The starting design was an antibody Fv directed at a PemK/MazF family toxin from a type II toxin-antitoxin system of Caulobacteraceae. All structures and effects on binding described here were computed, and none was measured.

Target sequence: MTPARGEIWVVAEKGPYTNKPRPALLIQAEGLDDHASLQFCLITSDPEARQDVFFRLPVEPTEANGLEAASTIQIDKVVTIRRDRVQTRCGVLEETLLGEVNAALIAFQGLG

Starting design: VH: EVQLVQSGAEVKKPGESLKISCKGSGYTFTFRYIGWVRQMPGKGLEWMGFIYPGDSDTNYAPSFQGQVTISADKSISTAYLQWSSLKASDTAMYYCARYVYRSTTPIIDSWGQGTLVTVSS VL: DIQMTQSPSSLSASVGDRVTITCRASQSIDDQLAWYQQKPGKAPKLLIYAASTLQSGVPSRFSGSGSGTDFTLTISSLQPEDFATYYCQQSFVLPVTFGQGTKVEIK

Folding the sequences together gives this model.
């Protein structure tokens, strides 16, 4: 199985707190199929994460994206997850919103 | 409304092949995992595996890996469970199941009506 | 694999009784537990997900609790239509696993 950029996957990261699975948007480039790790932007339904800034993107639940509740894509929270810690697909982000994510990543990471 | 409609009951002999089906409707078939659960007579539920029909990514329970094939034809919104050589111990009710993301993990929100498979000499 | 152990395997109760069924996971699954009801000859039906959240259309006499490894399904006042077998299920870690079931019978 090969996760594709723009898909939303449920990921878990072990730590000193309870190991809660959470949705994350895959942002890693296509064609890196043998890599051991994948890069994601975290997604949260926490209302406090929603801010009026360009790097916090609102996303409403849809059939395609599979989210349960209104959520925020956190461009400022890029994480690297081992491939074996990525198990099930939540959904796929809509192309228009993925375009907004791309623009936000470019701006936030100073690539413009 | 979401519906999962399974193929009818089967009576087979050991060594025969079999493919049973589950047709999904009322939702976009390629957006959700669909899978199979076995229930042997008088026993509990056993997860066999599921498939993501969008790309055919398939996960099996270890005890069923290599024992059955789970597949899907997205052009007709249908998932399949297939045996190449049936055994008497395959006698069971088989349910298809649709998974949705809820909270942080997928759960089964819809079940098919079941397909009874009887394998006897 | 995460093993799910239900207790009791069966019980007898009267209409109006409070019924409690437990489910134990062999390792922590946080709150990621679902409960299903199955009547004879029928497909299972989802009752509760995320340990305590009622599925739409499920009567409020059903409730769930627990986190980590220990979980409870409670029927506050048993009705005639509640005589069935109940299964817990985790999907926190693949493979998905079910408890062995608890049969609730009429006394």
């Amino acid at each position: 199985m090969t996760p594709a950029r723009g898909e939303i996957w449920v990921v878990a990261e072990k730590g000193p707190y309870t190991n809660k699975p959470r949705p994350a948007l895959l942002i890693q480039a296509e064609g890196l199929d043998d890599h051991a790790s994948l890069q994601f932007c975290l997604i949260t339904s926490d209302p406090e994460a929603r801010q009026d800034v360009f790097f916090r993107l609102p996303v409403e639940p849809t059939e395609a994206n599979g989210l349960e509740a209104a959520s925020t894509i956190q461009i400022d929270k890029v994480v690297t997850i081992r491939r074996d810690r990525v198990q099930t697909r939540c959904g796929v982000l809509e192309e228009t919103l993925l375009g907004e994510v791309n623009a936000a990543l470019i701006a936030f990471q100073g690539l413009g | 409304e979401v519906q999962l409609v399974q193929s009818g009951a089967e009576v087979k002999k050991p060594g025969e092949s079999l493919k049973i089906s589950c047709k999904g409707s009322g939702y976009t078939f390629t957006f959700r995992y669909i899978g199979w659960v076995r229930q042997m007579p008088g026993k509990g539920l056993e997860w066999m595996g599921f498939i993501y029909p969008g790309d055919s990514d398939t996960n099996y329970a270890p005890s069923f890996q290599g024992q059955v094939t789970i597949s899907a034809d997205k052009s007709i919104s249908t998932a399949y469970l297939q045996w190449s050589s049936l055994k008497a111990s395959d006698t069971a009710m088989y349910y298809c199941a649709r998974y949705v993301y809820r909270s942080t993990t997928p759960i089964i929100d819809s079940w098919g009506q079941g397909t009874l498979v009887t394998v006897s000499s | 694999d995460i093993q799910m152990t239900q207790s009791p395997s069966s019980l007898s109760a009267s209409v109006g009784d409070r019924v409690t069924i437990t489910c134990r996971a062999s390792q922590s699954i946080d709150d990621q537990l679902a409960w299903y009801q199955q009547k004879p000859g029928k497909a299972p039906k989802l009752l509760i997900y995320a340990a305590s959240t009622l599925q739409s259309g499920v009567p409020s006499r059903f409730s769930g609790s627990g986190s980590g490894t220990d979980f409870t399904l409670t029927i506050s006042s048993l009705q005639p239509e509640d005589f069935a077998t109940y299964y817990c299920q985790q999907s926190f870690v693949l493979p998905v696993t079910f408890g062995q079931g608890t049969k609730v019978e009429i006394k």

Residues are numbered sequentially along each chain, not by an antibody convention, and the binder's carry the prefix VH or VL.

VH supplied most of the starting interface. In CDR-H1, VH T28, F31 and R32 gathered around the target loop bearing E63 and A64. Target R89, on another loop, lay against VH Y33 and Y52 and formed salt bridges with VH D55 and D57. CDR-H3 reached strand residues V10, P23 and C90 of the target, as well as its P21, E68 and T88. At the margin, VL D30, F92 and L94 rested on target K20, P21 and T88, respectively.

## VH P106L

Variant VH P106L had a higher predicted affinity for the target than the starting design. This CDR-H3 position packed against target T88 both as proline and as leucine, and the differences lay nearby. VH F50 now also met T88, VH Y101 hydrogen-bonded to it, and VL L94 settled against target Q87, while VH R32 and R102 lost their packing on target E63 and E68. Leucine, with its longer reach and freer backbone, may have let the surrounding side chains close around T88. The variant became the incumbent.

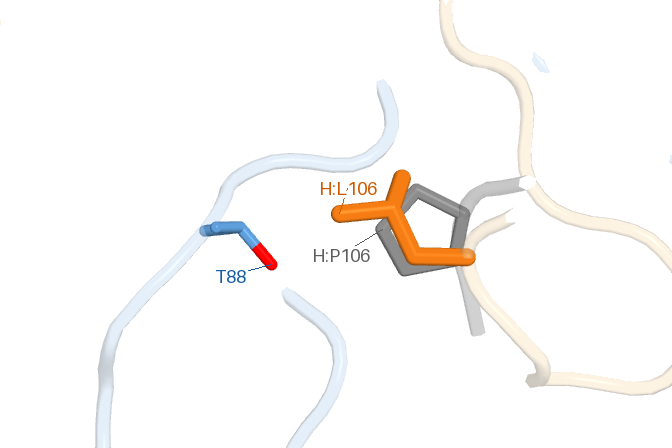
VH P106L is shown beside target T88, with the old side chain in gray, the new one in orange and target residues in blue. The close-ups each come from a single predicted structure, whose polar contacts are dashed; the description keeps to bonds found in a majority of the models.

## VH S103K with VL D30S/L94F

Together, VH S103K and VL D30S/L94F weakened the modelled interaction. VH K103 kept the hydrogen bond to target E68, which came from its backbone. In CDR-L1, VL S30 made no stable contact where aspartate had lain against target K20. In CDR-L3, VL F94 still met target T88 but lacked the leucine's packing and backbone hydrogen bond with Q87. Either VL loss could have mattered, and none of the edits was retained.

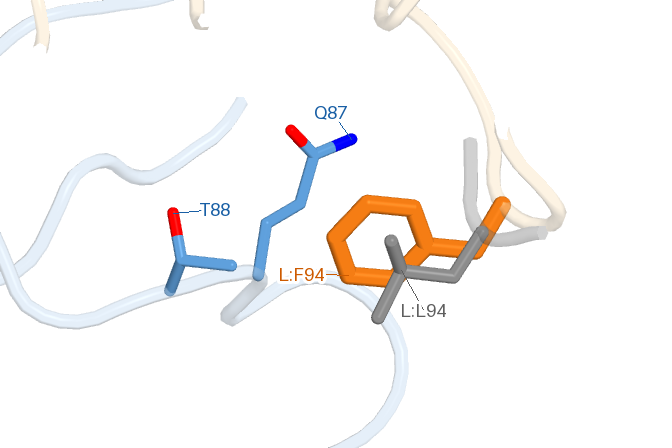
VL L94F is shown with target Q87 and T88.

## VH D55N/D57N with VL V93Y

For VH D55N/D57N with VL V93Y, predicted binding was far lower, and the complex could not be placed with confidence. Both CDR-H2 aspartates had formed salt bridges with target R89, whereas VL V93 had only grazed target Q87. Removing both negative charges beside the arginine was a plausible cause, although the bulkier tyrosine could not be excluded. The incumbent stood.

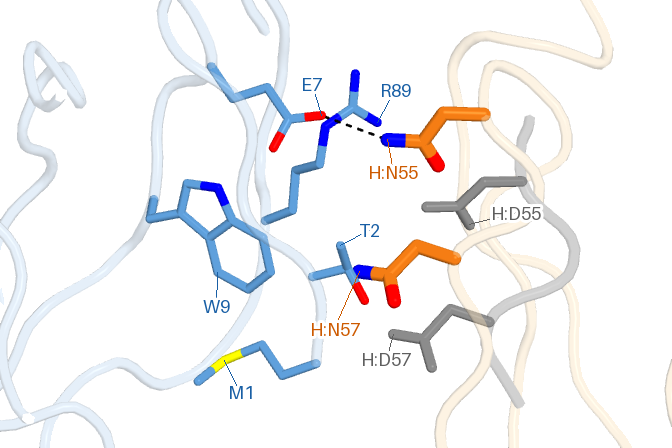
VH D55N/D57N is shown with target M1, T2, E7, W9 and R89.

## VH Y52W

On computed evidence, VH Y52W appeared to help binding. Tryptophan packed against target R89, as tyrosine had done at this CDR-H2 position, so the contacts alone did not explain the gain. An indole offers a broader, more electron-rich face to an arginine, which may have made the same contact more favorable. The edit was carried forward alongside VH P106L.

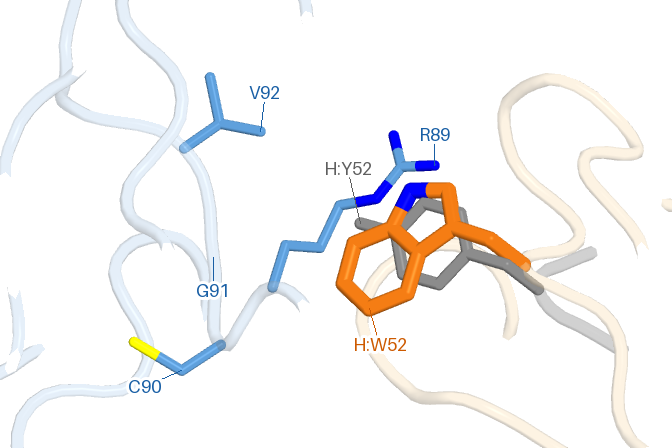
VH Y52W is shown with target R89, C90, G91 and V92.

## VH F31R

The VH F31R mutant was expected to bind much less tightly than the incumbent. In CDR-H1, the phenylalanine had covered target E63 and A64. Arginine left both for target V92 and formed no salt bridge with the glutamate, and new packing between VH Y101 and target T88 did not compensate. This patch apparently suited a flat, nonpolar ring better than a complementary charge, and the phenylalanine was kept.

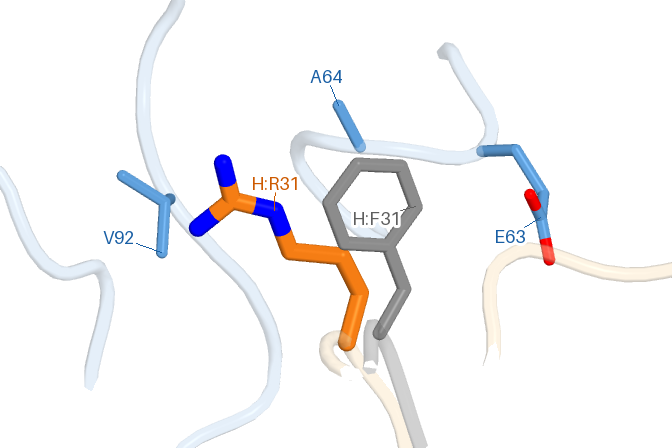
VH F31R is shown with target E63, A64 and V92.

## VH R32W/F50R/R102Y

Variant VH R32W/F50R/R102Y fell far below the incumbent in predicted affinity and yielded no reliable binding geometry. VH R32 had hydrogen-bonded to the backbone of target E63, F50 had packed on target T88, and R102 had scarcely reached target E68. The edits thus replaced a hydrogen-bonding arginine and put a positive charge in place of a ring close to the target's R89 loop. Either change might have been disruptive, but the effects could not be separated, and the set was discarded.

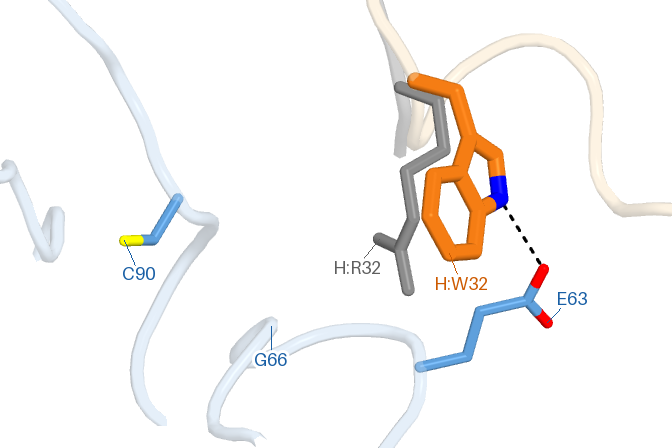
VH R32W is shown with target E63, G66 and C90.

## VH S103K

Taken alone, VH S103K left the modelled interaction essentially unchanged. This CDR-H3 residue bonded to target E68 through its backbone, which lysine did as well as serine, and the added charge found no salt bridge. The result suggested that the VL edits had been responsible for the earlier decline of the combination containing S103K. Serine remained in the incumbent.

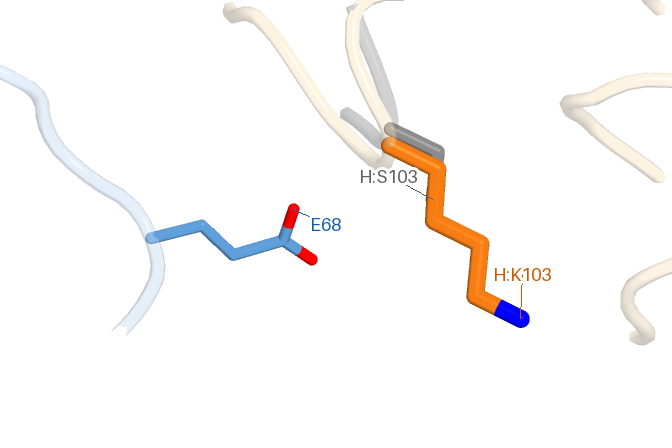
VH S103K is shown with target E68.

## VH Y33S

For VH Y33S, computed binding dropped sharply. The CDR-H1 tyrosine had packed against target T88 and R89 while hydrogen-bonding to the R89 backbone, and serine sustained none of these contacts. Both residues carry a hydroxyl, but the ring presumably provided the packing surface and the length needed to deliver that group to the target. The edit was rejected.

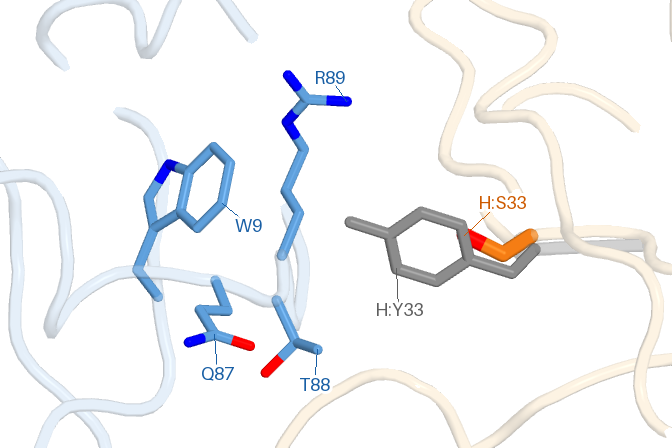
VH Y33S is shown with target W9, Q87, T88 and R89.

## VL V93Q

VL V93Q appeared neutral for predicted binding. Valine and glutamine alike only brushed target Q87, consistent with a CDR-L3 side chain at the fringe of the interface. A hydrogen bond appeared between VL D30 and the backbone of target K20, but brought no evident benefit, and the edit was not adopted.

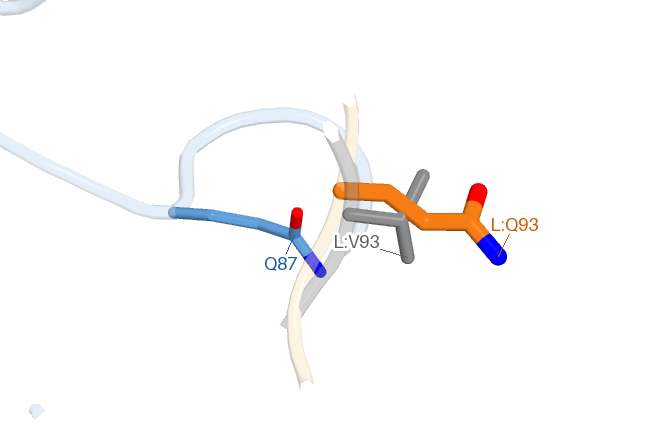
VL V93Q is shown with target Q87.

## VL Q32F

The VL Q32F mutant was expected to bind less tightly than the incumbent. Glutamine at this CDR-L1 position had rested on target P21, and phenylalanine extended the contact to K20. However, VH T104 lost its packing on P21, and VL L94 its packing on target Q87. The ring may have enlarged its own footprint by displacing other parts of the binder. Glutamine was retained.

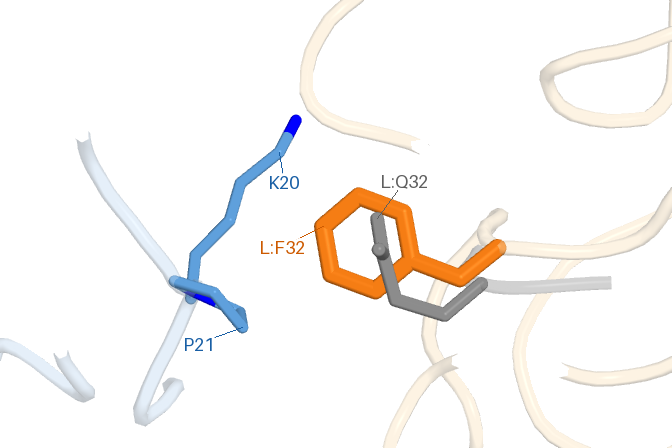
VL Q32F is shown with target K20 and P21.

## VH L106A

Variant VH L106A had a lower predicted affinity than the incumbent. Leucine touched target T88 only lightly in the incumbent, as did alanine in the variant, so the effect seemed indirect. VH Y101 lost its hydrogen bond to T88, and VL L94 lost both its packing and its backbone bond with target Q87. New contacts from VH Y101 to target P23, and from VH R102 and VL Y49 to target E68, did not make up the difference.

This partly reversed the changes seen with VH P106L. Leucine, having outperformed both proline and alanine, probably used its bulk to hold neighboring residues against the Q87–T88 loop, and it stayed.

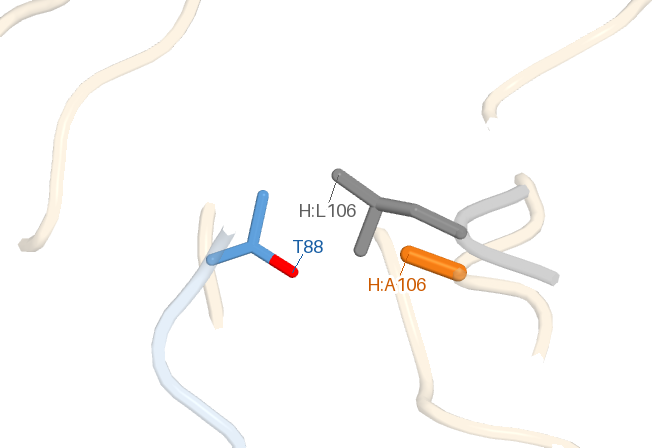
VH L106A is shown with target T88.

## VH Y33F/F50Y/Y101Q

VH Y33F/F50Y/Y101Q greatly weakened the modelled interaction, leaving no trustworthy arrangement of the complex. All three positions had contacted target T88. Y33F removed the hydroxyl available to the target's R89 backbone, F50Y added a polar group to a packing ring, and Y101Q removed a ring that had lain on target V10 and C90 while presenting a hydrogen bond to T88. No single edit could be blamed, and none was kept.

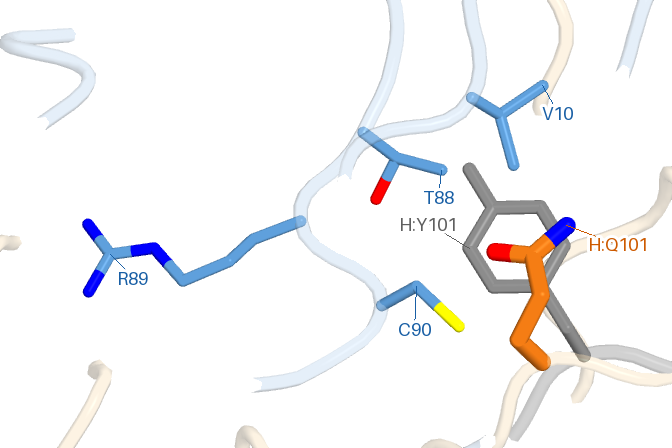
VH Y101Q is shown with target V10, T88, R89 and C90.

## VH D57N/T104L with VL D30S

For VH D57N/T104L with VL D30S, predicted binding was higher. VH N57 stayed against target M1 but gave up the salt bridge to R89. In CDR-H3, VH L104 packed on target P23 instead of P21, a reasonable pairing of nonpolar side chains, and VH Y101 gained packing on target T88 and R89. VL S30, like the aspartate it replaced, only skimmed the loop around target K20.

The gain could not be assigned to one edit, and all three entered the incumbent. Their success showed that VH D57N and VL D30S were tolerable in this setting, which shifted suspicion for the earlier declines toward VH D55N or VL V93Y in one case and VL L94F in the other.

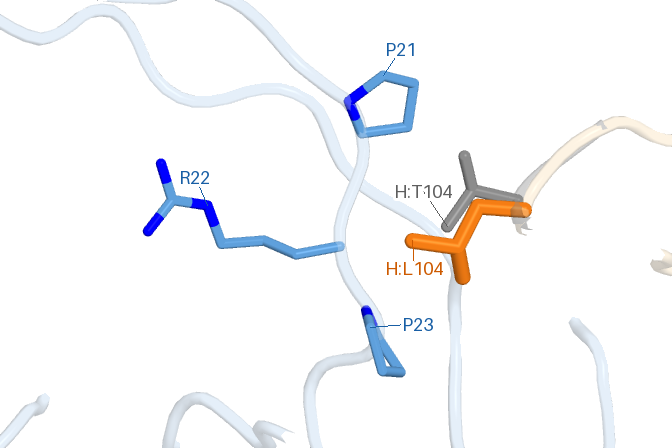
VH T104L is shown with target P21, R22 and P23.

## VH D55W

By computation, VH D55W appeared to hurt binding severely. The aspartate sat near the like charge of target E7, but also provided the only remaining salt bridge to target R89. Tryptophan packed on target W9 and R89, and VH W52 reached target C90, while VH Y101 lost its packing on R89. The charge pair was apparently worth more than the added surface and any relief of repulsion, so aspartate was retained.

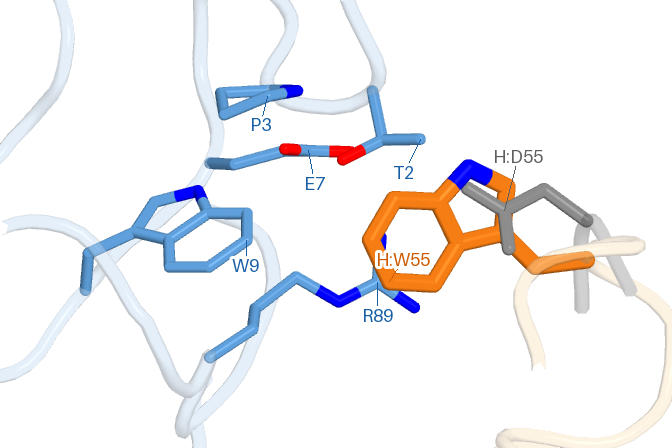
VH D55W is shown with target T2, P3, E7, W9 and R89.

## VH W52D/R102K with VL L94S

The mutant combining VH W52D/R102K with VL L94S was expected to bind far more weakly, and its position on the target was unresolved. VH W52 had covered target R89 and G91, and VL L94 had engaged target Q87 and T88, whereas VH R102 had made only marginal contact with target E68. Replacing two large hydrophobic residues with small polar ones probably mattered more than the conservative lysine edit, though this was not tested separately. The incumbent was unchanged.

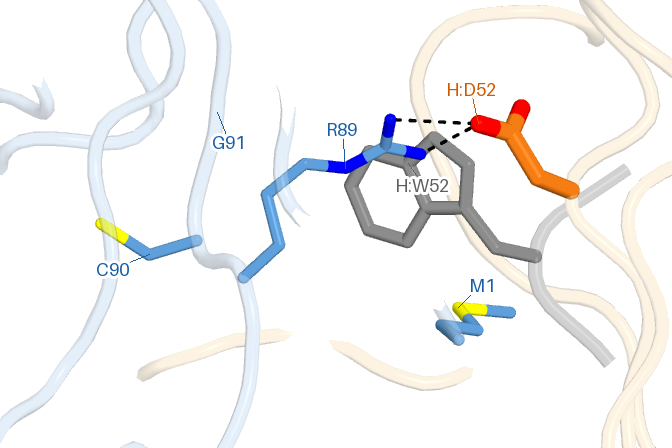
VH W52D is shown with target M1, R89, C90 and G91.

The best design overall carried VH Y52W/D57N/T104L/P106L and VL D30S. Its interface was confidently modelled, and its predicted binding was far better than that of the starting design.

Final design: VH: EVQLVQSGAEVKKPGESLKISCKGSGYTFTFRYIGWVRQMPGKGLEWMGFIWPGDSNTNYAPSFQGQVTISADKSISTAYLQWSSLKASDTAMYYCARYVYRSLTLIIDSWGQGTLVTVSS VL: DIQMTQSPSSLSASVGDRVTITCRASQSISDQLAWYQQKPGKAPKLLIYAASTLQSGVPSRFSGSGSGTDFTLTISSLQPEDFATYYCQQSFVLPVTFGQGTKVEIK

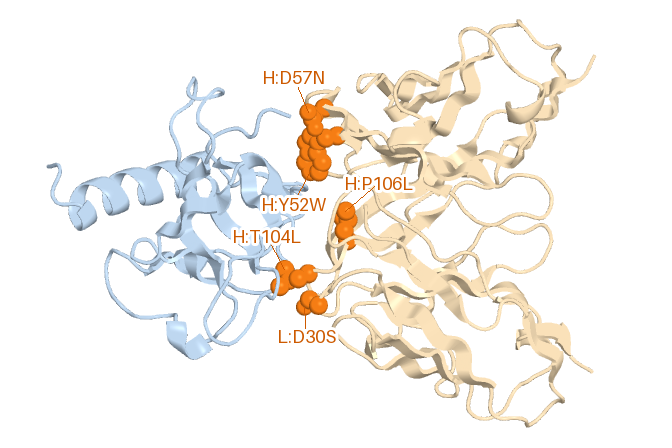
The whole final complex is shown with the target in pale blue, the binder in pale orange and the side chains that differ from the start as orange spheres.

Overall, the predictions favored a binder that enclosed the target's Q87–R89 loop. Target R89 was best served by tyrosine at VH 33, tryptophan at VH 52 and aspartate at VH 55, while a second acid at VH 57 was dispensable in the final combination. Around target Q87 and T88, the preferred design had leucines at VH 106 and VL 94 and aromatic rings at VH 50 and 101, although only VH 106 was tested alone. Target E63 and A64 favored phenylalanine at VH 31, flanked by hydrogen bonds from VH T28 and R32, and target P23 accommodated leucine at VH 104.

VH 103 and VL 93 each tolerated a polar replacement without benefit. The predictions argued against shrinking VH Y33 or L106, exchanging VH F31 for a charged residue, crowding target P21 with a ring at VL 32, or trading the last salt bridge to target R89 for extra packing.